# An antibody Fv against a Dethiosulfovibrio DUF2190 family protein

The surface covered by this binder ran across short strands and adjoining loops of a DUF2190 family protein from Dethiosulfovibrio. One side was rich in aspartate and glutamate, while the other was made largely of small residues, with a proline and a phenylalanine among them. All structures here were modelled, and every effect on binding was a computed judgment of the predicted interface rather than a measurement.

Target sequence: MRTYVEIGGRMDYTPTEDVSVDDVVVLGGRIGVATTDIPAGKMGVLAVVGVFRLPAVTGTAFAPGEALYWDASAGSLTRDGTGNKPLAGYAWTPKVASANFGEVKID

Starting Fv: VH: EVQLVESGGGLVQPGGSLRLSCAASGFLIAGFGIHWVRQAPGKGLEWVAVVRPLRDTTNYADSVKGRFTISADTSKNTAYLQMNSLRAEDTAVYYCSRRLGQESQALGYWGQGTLVTVSS VL: DIQMTQSPSSLSASVGDRVTITCRASQDIGNRLAWYQQKPGKAPKLLIYSATTLQSGVPSRFSGSRSGTDFTLTISSLQPEDFATYYCQQTDISTLRATFGQGTKVEIK

In silico complex, binder last:
């Protein structure tokens, strides 16, 4: 296979600012999750595939398979992709409107 | 807009207890974590504690460890500082604060503070 | 334990003066240093993070620099509204523990 490189579940990442473990990191139009603390200027690893439980807006339900976006200013998942929010992934399990966490499949 | 509002300060006798609240709006505390920083009258800033609700982790300054407990109720978007066995040197304005964001661990957002006075 | 030694403890300066405040870390902390301004009766305000990066909305007369474990806040032309106390602060990224310097009170002559 001449086009295959790797499985693509993890990404090397060198931040300009310190990143804490489990931080959501915006990568242009998508997200990753830090697997360790990553000091500024040091190479670390982001998870870019998998199911993650992240903070989510209240007042909005998620149904499995719905597109979810990351609102970096609110620190939450949302169905509202306006304002150039990166795609986080797709809802993995249902979220009732009153819940403040959701499960997203990142890929 | 990001806002942090402290409450629960007041006058308390030595050996007493008090619980401070930090109500957050404009963001989810689960996504950022919350710090407490205090300032005794006429003195400098002293970091007190941090909670990261997503990881359910806490840390404390040595001066308060064993006496203070930081916690978060993510359903109310509120952090708490339970202060027990209070001493005169705990007299201070208590600020809650949140890091700037992905940009830095520096404390970019602050409440206006709540005064705790420990005296007979 | 990381200690932050801030100097001077106070200074007096005139409007228009160049003001320099220093912090020394007891060990290598990389760029993990922030500068705060605090006016009486107010919460601290973040000026600079990551040693040199100016926070949004902060006037360009403020700047930060680093040489090894020595960090400097510079006000290029002091203004009347810059009367305040300034603090440096480091944060440990693994524990999120923080340490503030003792503060520098800047008084306008």

Binder residues carry HC (heavy chain) or LC (light chain), and residues without that prefix belong to the target. Numbering is sequential along each chain, not by an antibody scheme. Each mutant was built on, and compared with, the best design up to that point, called the reference.

## CDR-H2 and CDR-L3 at the acidic surface

HC R52->H/LC I93->V was predicted to bind far worse, and the starting design remained the reference. In CDR-H2, HC R52 had formed a salt bridge with target D23 and a hydrogen bond to the V21 backbone. In CDR-L3, LC I93 had rested against target D18, D37 and P39. The mutant could not be placed reliably, so its contacts were unknown. Histidine is shorter than arginine and mostly neutral, and valine is smaller than isoleucine, so either substitution could have been costly.

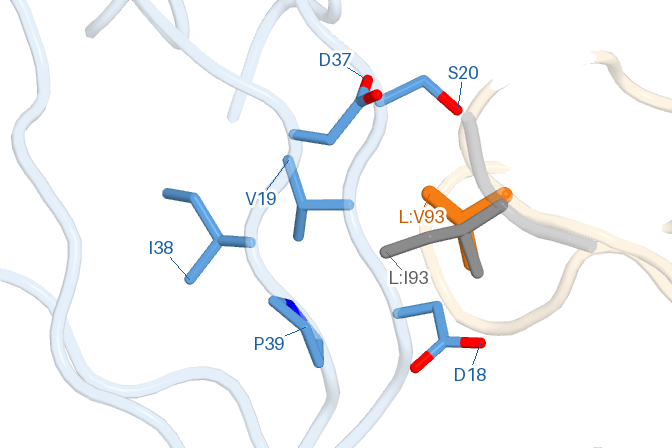
LC I93->V near target D18, D37 and P39, with the old side chain in gray, the new one in orange and target residues in blue. Only one of the repeated predictions is pictured each time, with dashes for its possible hydrogen bonds; the description keeps to bonds found in a majority of the models.

## CDR-H1 beside target A74

With HC F27->T, predicted binding was weaker, and the substitution was not kept. The phenylalanine had lain against target A74, in a loop. The model gave no dependable arrangement for the mutant complex, so any cost from losing the ring's bulk could only be guessed at.

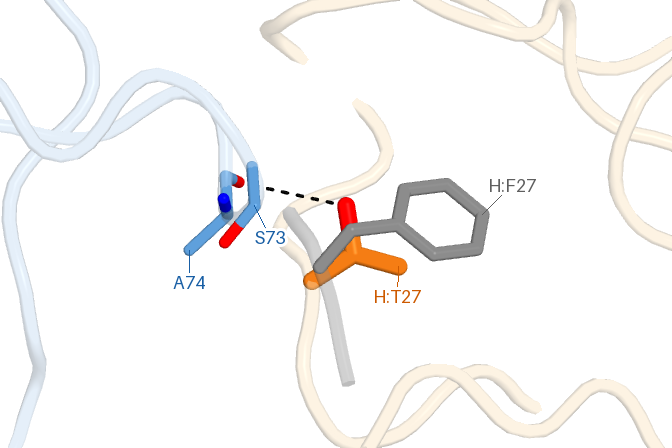
HC F27->T beside target S73 and A74.

HC F27->L ranked far worse and was also set aside. Leucine kept the hydrophobic character of the side chain that had met target A74, but again the binding mode was uncertain. Hydrophobicity alone apparently could not replace the ring in this background.

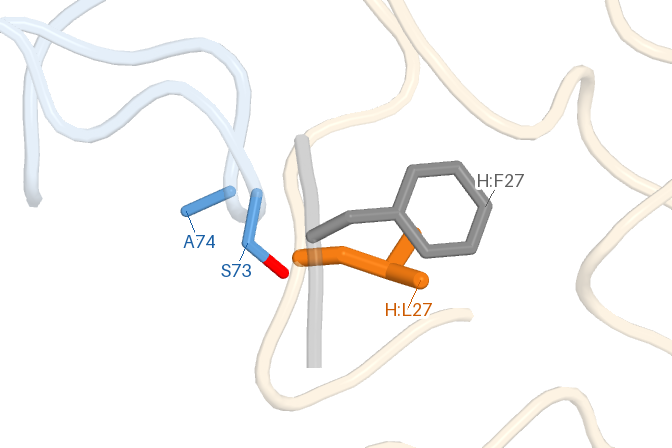
HC F27->L with target S73 and A74.

## CDR-L3 and the loops around target D18 and P39

LC T91->Q/LC I93->F was expected to be a stronger binder and became the reference. LC position 91 had no persistent contact with the target before or after. LC F93 retained the isoleucine's contacts with target D18, D37 and P39 and extended them to V19, S20 and I38, although HC T74 in the framework lost a hydrogen bond to target N100. A broad ring plausibly spanned the two target loops better, but this pair alone could not show which substitution mattered.

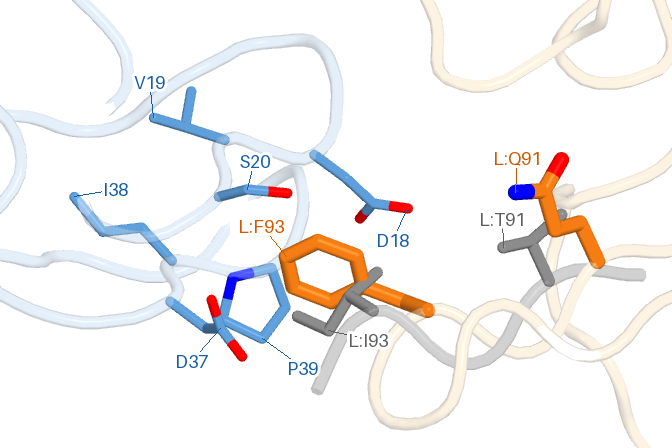
LC T91->Q/LC I93->F with target residues D18 to S20 and D37 to P39.

## CDR-H1 along target P55 and A74, with changes in CDR-L3

The modelled interaction got stronger with HC L28->Q, which was carried forward. The leucine had touched target P55, A56 and S76. Glutamine kept the P55 contact and the main-chain hydrogen bond with A74, and added a hydrogen bond to the A56 backbone. Elsewhere, HC R52 gained a salt bridge with target D37. Glutamine probably suited this spot because its stem could lie along the proline while its amide reached an exposed peptide group.

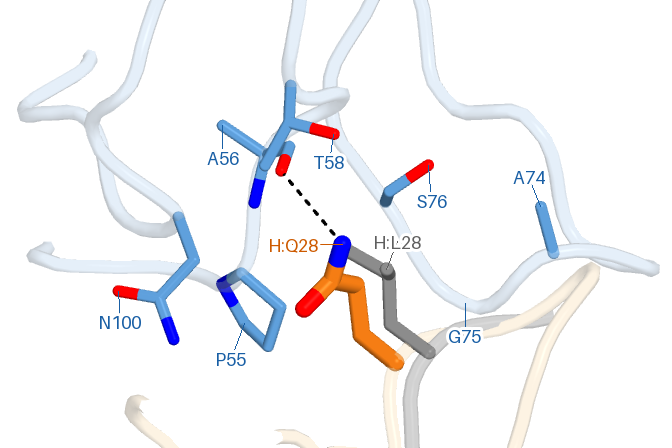
HC L28->Q among target P55, A56, A74 and S76.

HC F27->T/LC R97->L ranked better and became the new reference. HC T27 still touched target A74, as the phenylalanine had, and also hydrogen-bonded to its backbone. LC position 97, in CDR-L3, stayed clear of the target. Other contacts appeared between HC Q28 and target S76, HC R98 and the S73 backbone, and HC Q102 and V25.

The same threonine had ranked worse on the starting design. Its effect may have depended on the neighboring HC Q28 or the other earlier substitutions, or the gain may have come from LC L97. No mutant separated these possibilities.

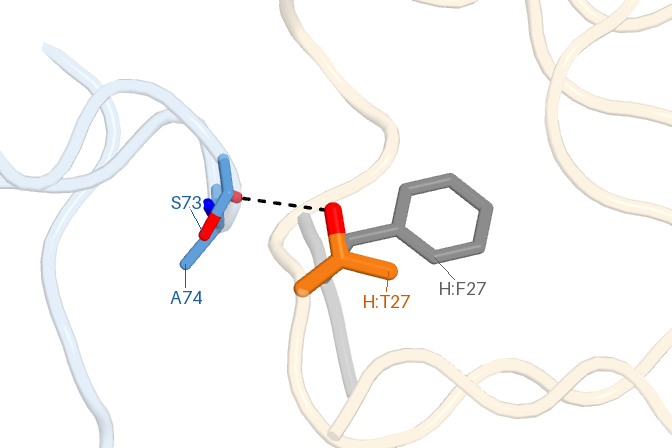
HC F27->T next to target S73 and A74.

## Loop residues set back from the target

Predicted binding was much weaker with LC L96->G, so the leucine stayed. Neither residue at this CDR-L3 position made a lasting target contact. However, HC R52 lost its bonds to target S20 and D37, and HC A30 left P55, while HC R55 picked up D37 and LC F93 touched I38. The effect was presumably indirect: glycine removes a side chain and frees the backbone, which may have unsettled the surrounding loops.

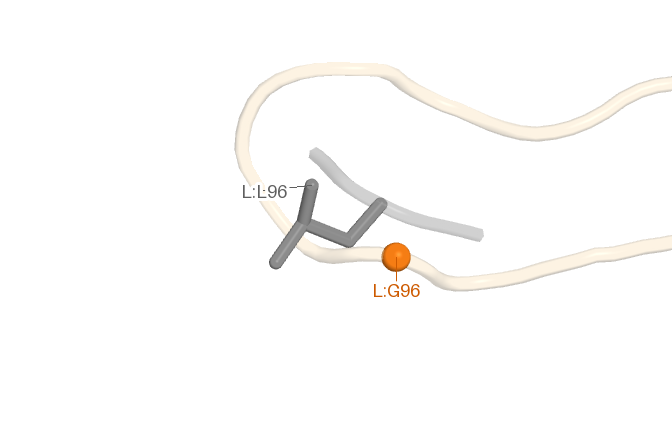
LC L96->G, with no target residue close enough to be drawn.

HC G33->A left predicted binding about the same, and the reference was retained. This CDR-H1 position did not engage the target as either residue. HC R52 lost its hydrogen bond to target S20 and HC Q105 lost D18, while LC F93 gained I38. The added methyl group seemed to be tolerated without offering any advantage.

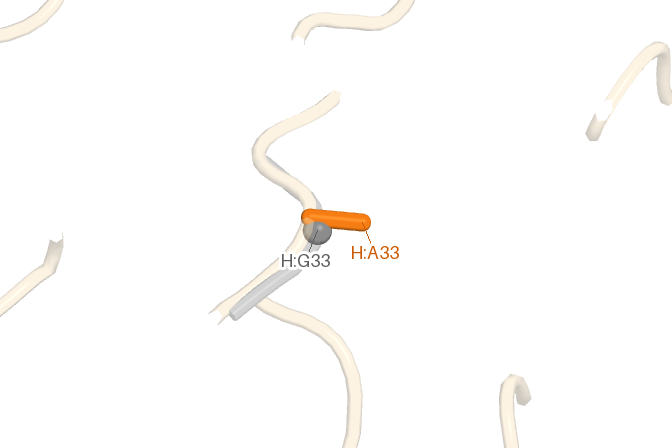
HC G33->A, which lay too far from the target for any of its residues to be shown.

## CDR-L3 and CDR-H3 around target S20

The reversion LC F93->I was expected to be a much weaker binder and was not adopted. Phenylalanine had covered target D18, V19, S20, D37 and P39, whereas isoleucine reached only D18 and D37. HC Q105 also lost its hold on D18, though HC R55 gained contact with D22. This single substitution isolated the value of the phenylalanine, which probably came from its broad, flat surface.

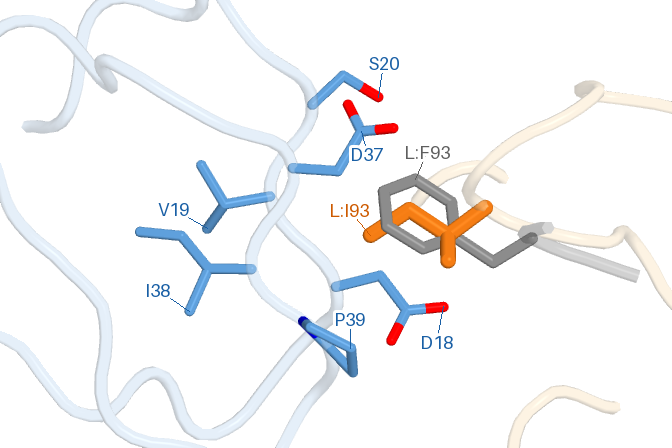
LC F93->I facing target D18, V19, S20, D37 and P39.

HC R99->S was predicted to bind far worse, and the arginine was kept. From CDR-H3 it had formed a salt bridge with target D23, whereas serine made no stable contact. HC R55 and HC Q102 moved onto D23, but HC R52 lost its salt bridge with D37 and HC A30 lost P55 and F101. This strand aspartate seemed to need the reach and positive charge of HC R99, for which the rearranged neighbors did not compensate.

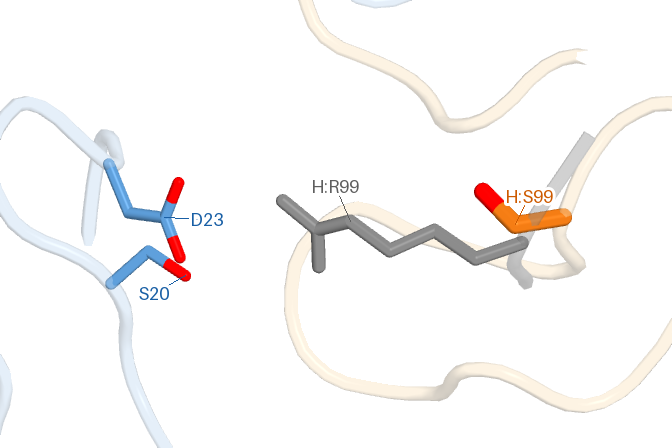
HC R99->S near target S20 and D23.

## CDR-H1 and CDR-H2 near target G75 and D22

The modelled interaction got much weaker with HC F32->Q/HC L54->R, and neither substitution was kept. HC F32 had covered target A74 and G75, but glutamine only grazed G75. HC L54 had contacted target D22 and F101. Arginine kept D22, without forming a salt bridge, and traded F101 for a hydrogen bond to the backbone of target R53. HC Q28 lost its A56 hydrogen bond and S76 contact, and HC A30 left P55. Both substitutions replaced nonpolar surface with polar groups, so either could have loosened this side of the interface.

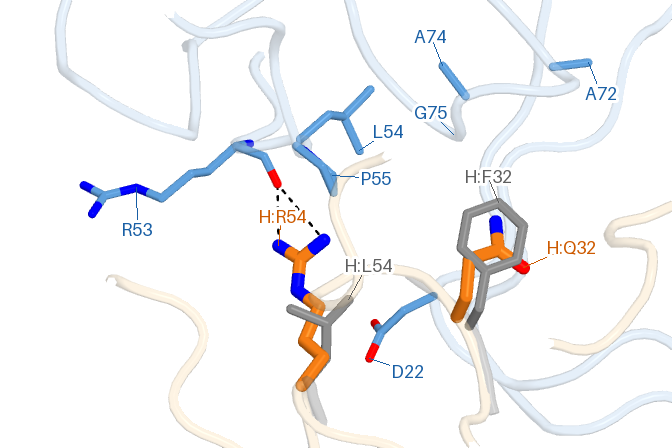
HC F32->Q/HC L54->R with target D22, R53, A74 and G75.

## CDR-H3 and CDR-L3 at target D18

HC Q105->E/LC F93->W ranked far worse, leaving the reference unchanged. HC Q105 had lain against target D18 and hydrogen-bonded to its backbone and to S20, while glutamate merely brushed S20. LC W93 covered much the same area as phenylalanine, adding I38 and a hydrogen bond to S20. The salt bridges from HC R52 to target D37 and from HC R55 to D22 disappeared. Glutamate cannot donate hydrogen bonds as the amide did and was likely repelled by the nearby aspartates, but crowding by tryptophan could not be excluded.

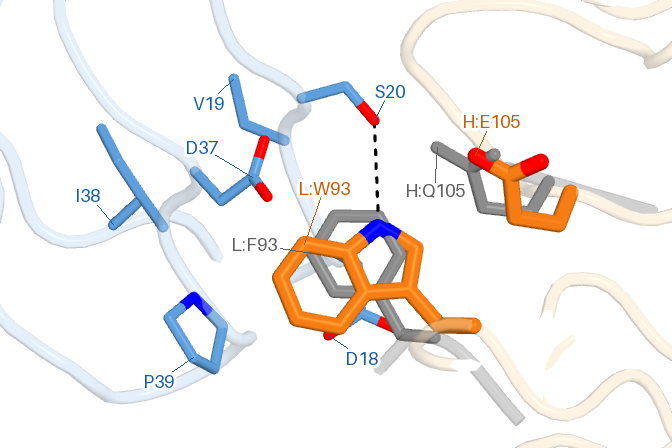
HC Q105->E/LC F93->W beside target D18, S20, D37 and P39.

## CDR-H2 between target D37 and F101

HC R52->Y/HC L54->V gave far weaker predicted binding and was dropped. HC R52 had bonded to target S20 and D37, whereas tyrosine made only a glancing contact with S20. HC V54 touched target F101 but no longer D22, and the CDR-H1 contacts from HC Q28 to S76 and HC A30 to P55 were lost. A neutral ring could not replace the salt bridge, which probably accounted for part of the decline.

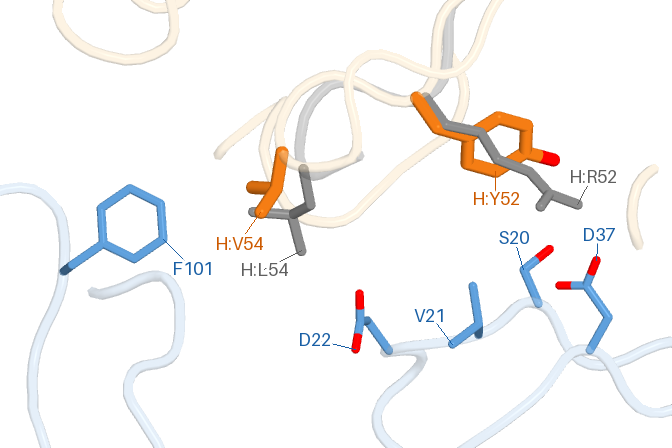
HC R52->Y/HC L54->V with target S20, D22, D37 and F101.

HC L54->V alone was predicted to bind worse, so leucine was retained. This time valine touched target D22 but not F101, and the contacts of HC Q28 with S76 and HC Q102 with V25 were lost. In both mutants, valine appeared too short to span D22 and F101 as leucine did. The smaller decline here suggested that HC R52->Y had carried a cost of its own.

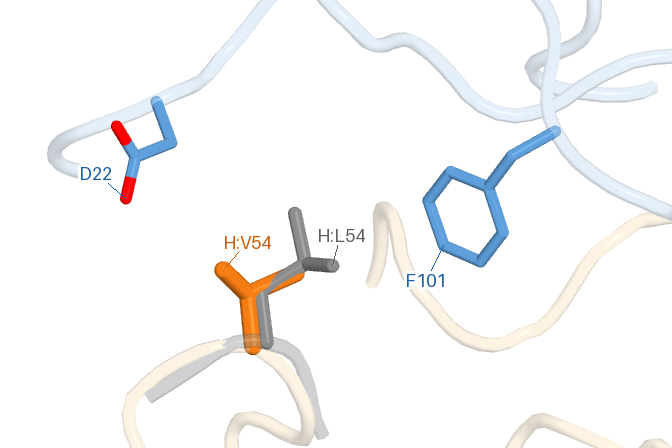
HC L54->V between target D22 and F101.

## CDR-H3 and CDR-H1 at target S73

HC Y109->L was expected to be a weaker binder and was not carried forward. The CDR-H3 tyrosine had only skimmed target S73, and leucine did not engage the target. HC Q102 lost both V25 and its hydrogen bond to the V26 backbone, and HC Q28 lost S76. The tyrosine's slight contact hardly explained the result, so it may instead have supported the shape of CDR-H3.

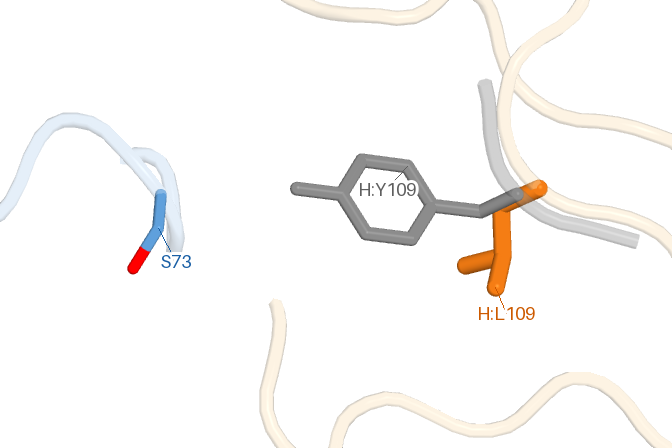
HC Y109->L near target S73.

With HC G26->L/HC R98->L, the modelled interaction got far weaker, and the reference stood. In CDR-H1, HC G26 had grazed target A74, and leucine made only marginal contact with S73 and A74. In CDR-H3, HC L98 lost the arginine's hydrogen bond to the S73 backbone. HC T27 took up a bond to that backbone, but HC Q28 lost its A56 hydrogen bond and S76 contact, and HC A30 left P55. Either the missing arginine or a CDR-H1 loop strained by losing its glycine could have been responsible.

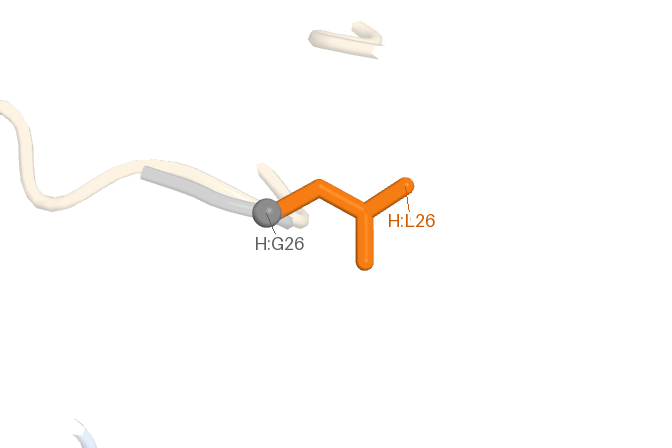
HC G26->L, with no target residue near enough to appear.

## The whole interface

The best design carried HC F27->T/HC L28->Q/LC T91->Q/LC I93->F/LC R97->L. It ranked far better than the starting Fv, and its interface was predicted with confidence.

Final Fv: VH: EVQLVESGGGLVQPGGSLRLSCAASGTQIAGFGIHWVRQAPGKGLEWVAVVRPLRDTTNYADSVKGRFTISADTSKNTAYLQMNSLRAEDTAVYYCSRRLGQESQALGYWGQGTLVTVSS VL: DIQMTQSPSSLSASVGDRVTITCRASQDIGNRLAWYQQKPGKAPKLLIYSATTLQSGVPSRFSGSRSGTDFTLTISSLQPEDFATYYCQQQDFSTLLATFGQGTKVEIK

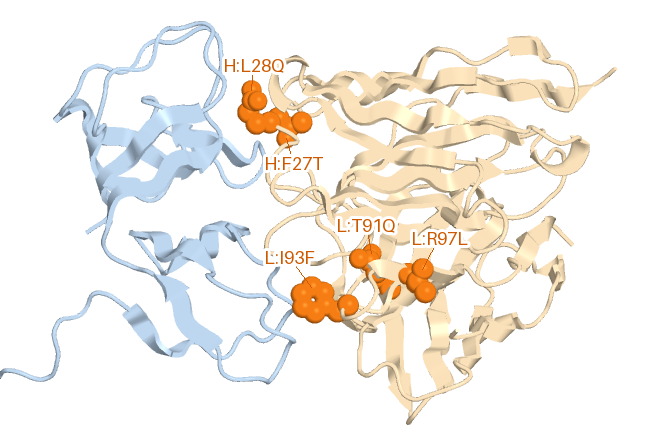
The final complex, with the target in pale blue, the binder in pale orange and side chains that differ from the start as orange spheres.

On the acidic side, the predictions favored long, positively charged side chains: HC R99 for target D23 and HC R52 for D37, alongside HC R55 at D22. They also favored phenylalanine at LC 93, spread across the target's D18 and P39 loops, and leucine at HC 54, bridging D22 and F101.

Elsewhere, the favored design offered hydrogen bonds to exposed target backbone, most clearly from HC Q28 to A56. HC T27 at A74, HC R98 at S73 and HC Q105 at D18 did likewise, and HC F32 covered A74 and G75. The evidence for these came from combined substitutions, and the threonine was favored only in the later background.

The predictions argued against removing the arginines at HC 52 and HC 99, or using smaller side chains at LC 93 and HC 54. Less certainly, they disfavored a negative charge beside target D18 and a polar replacement for HC F32. They also favored keeping LC L96 and HC Y109, which seemed to support the interface despite making little or no contact with the target.